User: What surface of the target does this binder cover?

Reply: The target is a JAB domain-containing protein from Alphaproteobacteria, and the modelled site spans strands, loops and a neighbouring helix. All structures here are computed, and every effect on binding is a prediction model's judgement of the interface, not a measurement.

User: Here is the target: MSDHGDLAFRSLDDRFNVVISNSALQAMIDECAQAGRKETGGILIGSIDPSGDTAVVIEATPKPKGSGFGLFWFKRSPTGLKQLLAERWNKGQHYLGEWHFHPGGSPEPSGSDYHTMEKIAADQRYQAHEPILIIMGGKPPERWQVSVTVMPIGESPHRLVTME

And the starting 67-residue minibinder: RFKLSLLKTLKSQFDEITDFPSKEEYKELKKILSLADSDEVDEATEEEVAKAQELVQKYMKLYLASQ

Backbone model:
Amino acid sequence: MSDHGDLAFRSLDDRFNVVISNSALQAMIDECAQAGRKETGGILIGSIDPSGDTAVVIEATPKPKGSGFGLFWFKRSPTGLKQLLAERWNKGQHYLGEWHFHPGGSPEPSGSDYHTMEKIAADQRYQAHEPILIIMGGKPPERWQVSVTVMPIGESPHRLVTME
Amino acid sequence: RFKLSLLKTLKSQFDEITDFPSKEEYKELKKILSLADSDEVDEATEEEVAKAQELVQKYMKLYLASQ
Repeated sequence: MSDHGDLAFRSLDDRFNVVISNSALQAMIDECAQAGRKETGGILIGSIDPSGDTAVVIEATPKPKGSGFGLFWFKRSPTGLKQLLAERWNKGQHYLGEWHFHPGGSPEPSGSDYHTMEKIAADQRYQAHEPILIIMGGKPPERWQVSVTVMPIGESPHRLVTME
Repeated sequence: RFKLSLLKTLKSQFDEITDFPSKEEYKELKKILSLADSDEVDEATEEEVAKAQELVQKYMKLYLASQ
């Protein structure tokens, strides 16, 4: 199904554009393939262009070691998140949000996913007031779908649509 | 827009840097990043934001190397 190349998404009101780099996409596909029937996930790291219109997801991390069964990294290690982001600063990269896998299922966010992202948007420690949620569904690597949602603080979620 | 998150992230990182070799670049950076606190985020030009990104990256890298 998926080939090499970046994936681009935009909100219907054109306020938010998200590009998933090929490397981040492959990392998510590989992590999901390794997880099989189990949920997994991590954080999204990348950059925002100077216009503020586009976020480029450069890295999608695997599940943190010792994180247990929770999918959202901020619930497991908020202090460790600060350390990781300091390490990425040398590349001009910072926290953009979170991703996770619905094995064999729909890429649609659950109600609890929305609530968690609202908490992240309001939490000054993440400094992500428009956090991105990426959910991979299906059965990677053979067949997969992704959804991209941007959740600005104080607004309803923006489910993005593909640009191509 | 993601610009609010971008500028607030840069401001937070700027506040962690305690040693700036260039007084001129410090003042320039502080001016641009003050927009993150004033709800005037849209008044920052693309060029100003790009400059702020460049300077924060430069000085954070030097700062971390000096630790």

The first candidate carries L4S in the binder's first helix. The starting design has no reliable pose, so Leu4's contacts are unknown. What happens to binding?

Reply: It likely goes up, and this candidate becomes the parent. Ser4 hydrogen-bonds to target His129, which may help settle the helix against that loop.

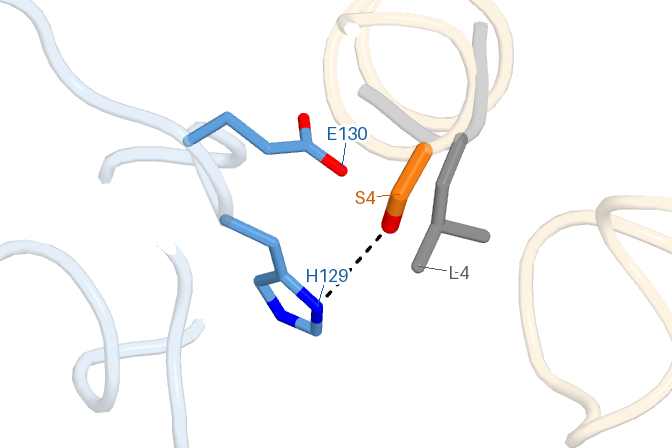
L4S with target His129 and Glu130, showing the old side chain in gray, the new in orange and target residues in blue. Here and below, any dashes link polar atoms that lie close in one sampled model; the text follows the consensus of the predictions, so the two can differ.

User: Binder Phe2, in a loop, nestles among target Phe16, Val18, Ile48, Ala55, Ile132, Val150 and their neighbours, with a backbone hydrogen bond to Gly52. True or false: F2H changes binding very little.

Reply: False; predicted binding deteriorates sharply, and no dependable pose remains. Histidine keeps a ring but is probably too polar for this largely hydrophobic pocket.

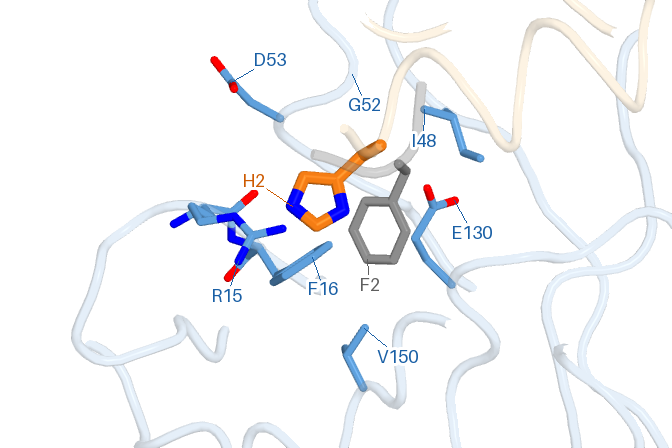
F2H overlaid on the parent's pose, with target Phe16, Ile48 and Val150.

User: Binder Lys8 lies against target Gln127 and His129. Does K8R enhance binding?

Reply: No, predicted binding is essentially unaltered, so Lys8 stays. Arginine hydrogen-bonds to both residues and to target Gln124, but contacts elsewhere shift, some appearing and others vanishing, which may offset any benefit.

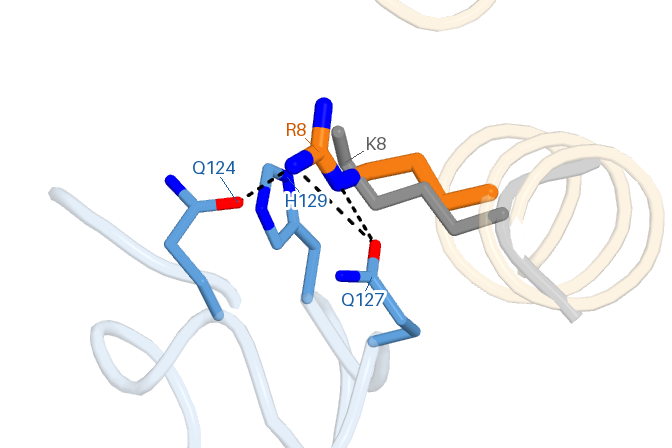
K8R with target Gln124, Gln127 and His129.

User: Does F2R, replacing the binder's ring in that pocket, gain or lose affinity?

Reply: It is predicted to lose a great deal, with no convincing placement of the binder. Burying a charge among nonpolar side chains is likely costly.

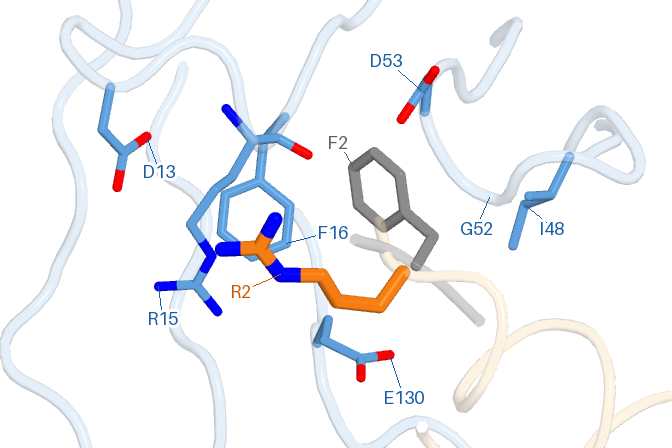
F2R overlaid on the parent's pose, with target Phe16, Ile48 and Asp53.

User: Ser12, in the binder's first helix, only grazes target Trp89. Is S12A enhancing, neutral or detrimental?

Reply: Enhancing, by prediction, and it is carried forward. Ala12 just brushes target Gln127, so contacts explain little. Alanine favors helices more than serine does and may steady this one.

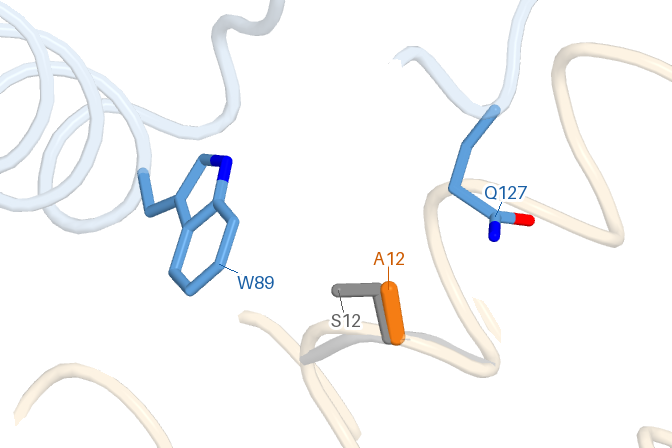
S12A with target Trp89 and Gln127.

User: In this parent, binder Phe2 still fills the pocket around target Phe16 and Ile48. What happens with F2N?

Reply: Binding likely falls steeply, and the pose becomes uncertain. A small, polar asparagine would leave much of the pocket empty.

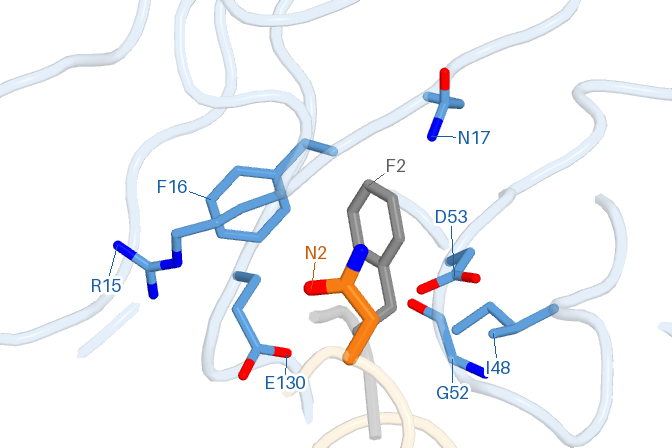
F2N overlaid on the parent's pose, with target Phe16, Asn17 and Ile48.

User: True or false: with Ala12 now present, replacing that same pocket-bound ring through F2R changes little.

Reply: False; computed binding again deteriorates severely, without a trustworthy pose. Whatever Ala12 contributes, it apparently cannot make up for losing the ring.

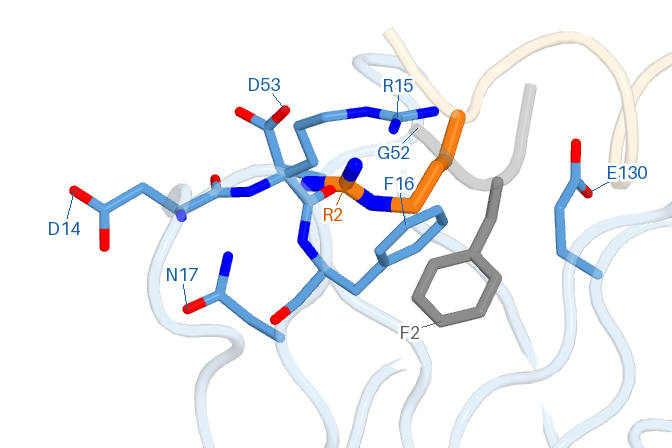
F2R overlaid on the parent's pose, with target Arg15, Phe16 and Asp53.

User: Does F2Q, putting an uncharged side chain where the ring meets target Phe16 and Ile48, enhance binding?

Reply: No, it is expected to reduce binding greatly, again leaving no clear pose. Glutamine reaches farther than asparagine, but the pocket seems to need nonpolar bulk.

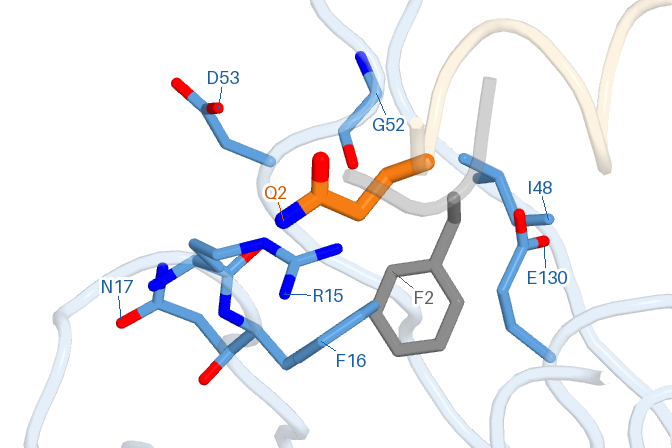
F2Q overlaid on the parent's pose, with target Phe16, Ile48 and Glu130.

User: Binder Ser5 hydrogen-bonds to target Glu130 and to the backbone of His129 and Glu130. Does S5T gain or lose affinity?

Reply: It gains predicted affinity and becomes the parent. Thr5 keeps those bonds and adds packing against target Ile48 and Ala128, while binder Ser4 settles against His129, though binder Lys61 leaves target Asn90. Threonine probably suits this spot because it keeps the hydroxyl and offers a methyl to the nonpolar neighbours.

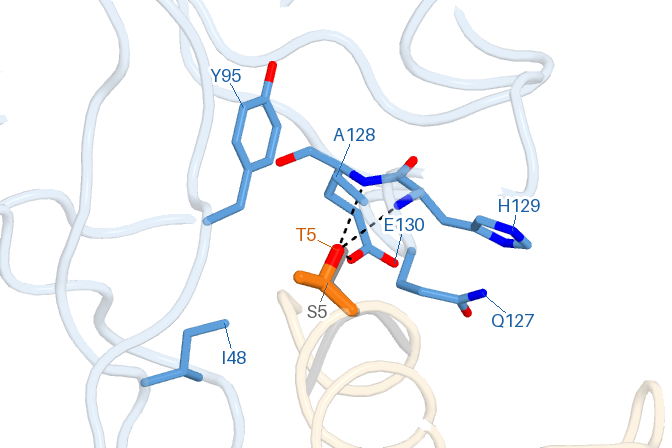
S5T with target Ile48, Ala128, His129 and Glu130.

User: Leu64, in the binder's third helix, rests on target Asn90. How would you classify L64S?

Reply: Detrimental in the prediction, so Leu64 stays. Serine hydrogen-bonds to Asn90, but leucine's packing is gone, and binder Lys8 loses its packing on target Gln127. An exposed hydrogen bond, competing with water, may be poor compensation.

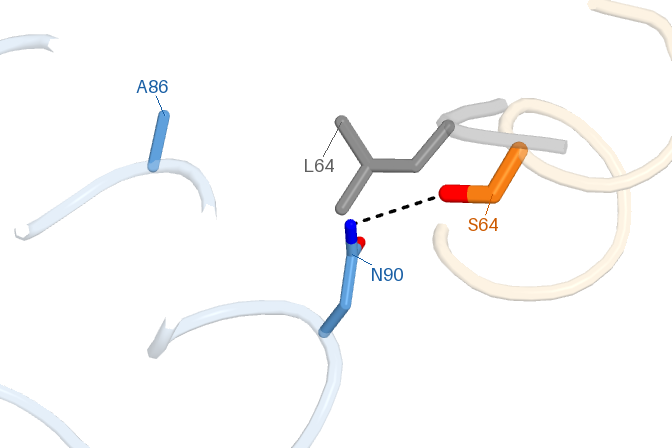
L64S with target Ala86 and Asn90.

User: Binder Val49, in the same helix, leans on target Pro50. What happens with V49T?

Reply: Binding likely goes up, and the mutation is kept. The similarly shaped threonine still meets Pro50, and binder Arg1 gains a hydrogen bond to the backbone of target Ser51. A slight repositioning may be responsible.

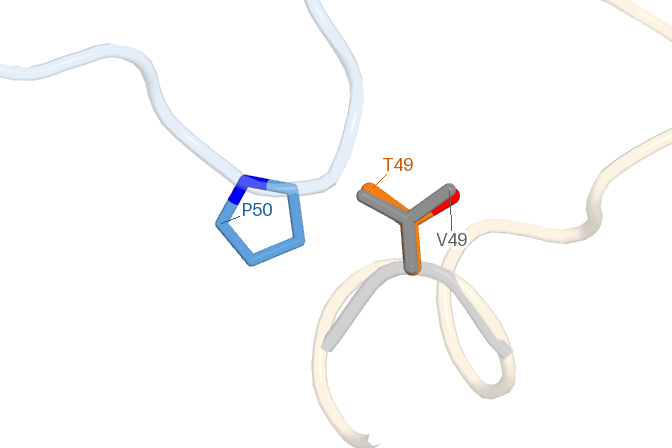
V49T with target Pro50.

User: Binder Leu62, also in that helix, has no lasting target contact. True or false: L62I changes binding very little.

Reply: True, as modelled, and the parent stands. Isoleucine stays clear of the target too, which probably explains the indifference.

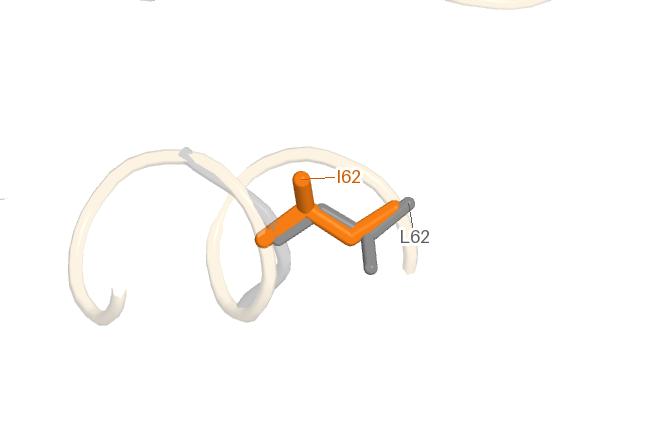
L62I, with no target residue close enough to draw.

User: Binder Lys8 lies on target Gln127 and His129, while Lys31, in the binder's second helix, has no persistent contact. Do K8R and K31R together enhance binding?

Reply: Yes, they are predicted to, and both are carried forward. Arg8 keeps the packing and adds a hydrogen bond to His129; Arg31 remains off the interface. That bond may help, but K8R alone was neutral in an earlier parent and K31R is untested alone, so neither can take the credit.

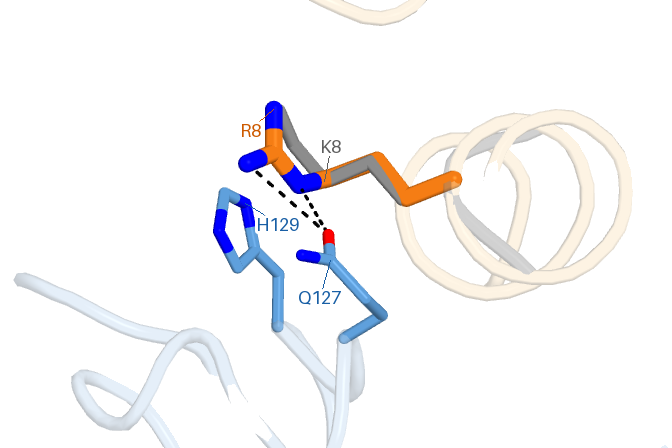
K8R with target Gln127 and His129.

User: Phe14, in the binder's first helix, makes no regular contact with the target. Does F14L gain or lose affinity?

Reply: Neither; predicted affinity is conserved, and Phe14 stays. Leucine is likewise out of contact, and a new touch between binder Gln57 and target Gly92 brings no evident benefit.

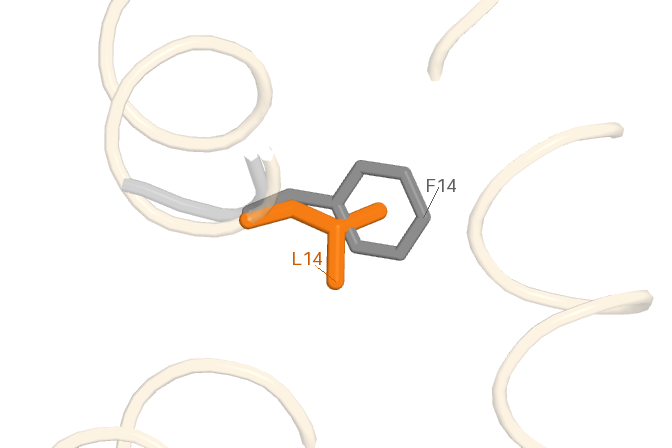
F14L, with no target residue near enough to show.

User: Neither Lys27, in the binder's second helix, nor Glu40, in a binder loop, keeps contact with the target. How would you classify K27E with E40K?

Reply: Neutral, by prediction, and not adopted. Both new side chains stay off the target, and the two reversals leave the net charge unchanged.

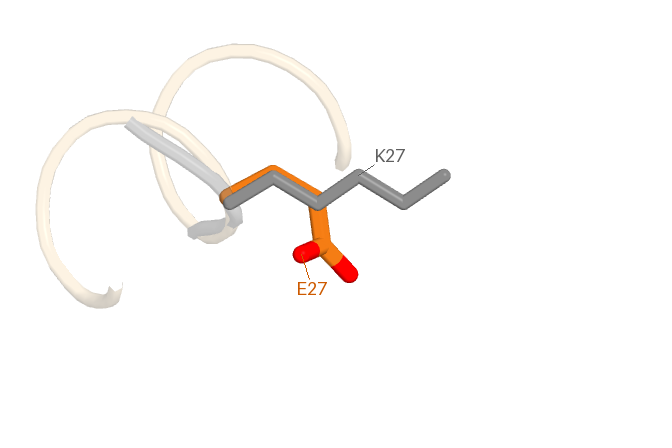
K27E, with no target residue within drawing range.

User: What happens with E40K alone, at that same noncontacting position?

Reply: Binding likely stays put, so the parent is retained. Lys40 finds no steady partner on the target, suggesting that charge here matters little.

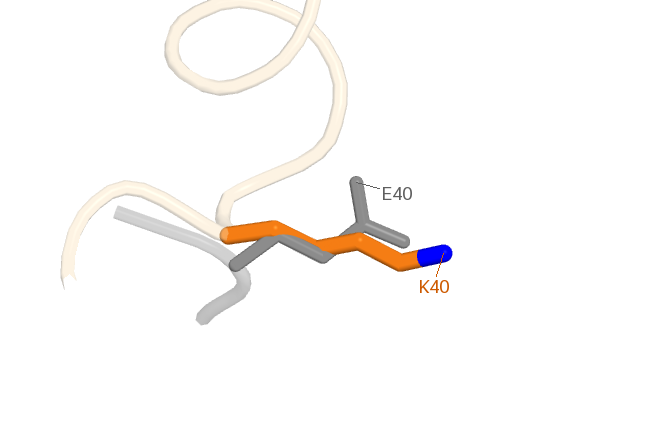
E40K, with no target residue close enough to draw.

User: Which design comes out best overall?

Reply: The one combining L4S, S5T, K8R, S12A, K31R and V49T. Its predicted binding is far better than the start's, with a confidently modelled interface.

Its sequence is: RFKSTLLRTLKAQFDEITDFPSKEEYKELKRILSLADSDEVDEATEEETAKAQELVQKYMKLYLASQ

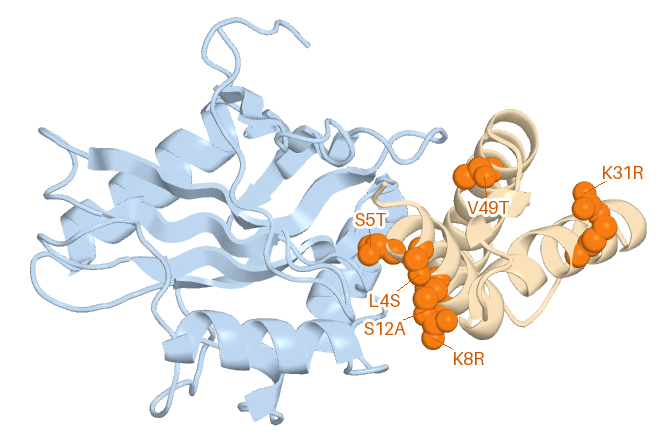
The final complex, with the target pale blue, the binder pale orange and side chains that differ from the start as orange spheres.

User: What does this target want from a binder?

Reply: The predictions favor phenylalanine at binder position 2, filling the hydrophobic pocket around target Phe16 and Ile48. Beside it, binder Arg1 forms a salt bridge with target Asp53.

Along the target's Gln127 to Glu130 loop, they favor small hydroxyl side chains, Ser4 and Thr5, and a long basic one at position 8. Alanine suits position 12. The binder's third helix adds Thr49 against target Pro50, Met60 against Trp89 and Leu64 against Asn90.

They argue against polar or charged replacements for Phe2, and against trading Leu64's bulk for serine's hydrogen bond. The mutations tried away from the interface, at binder positions 14, 27, 40 and 62, offer little predicted benefit.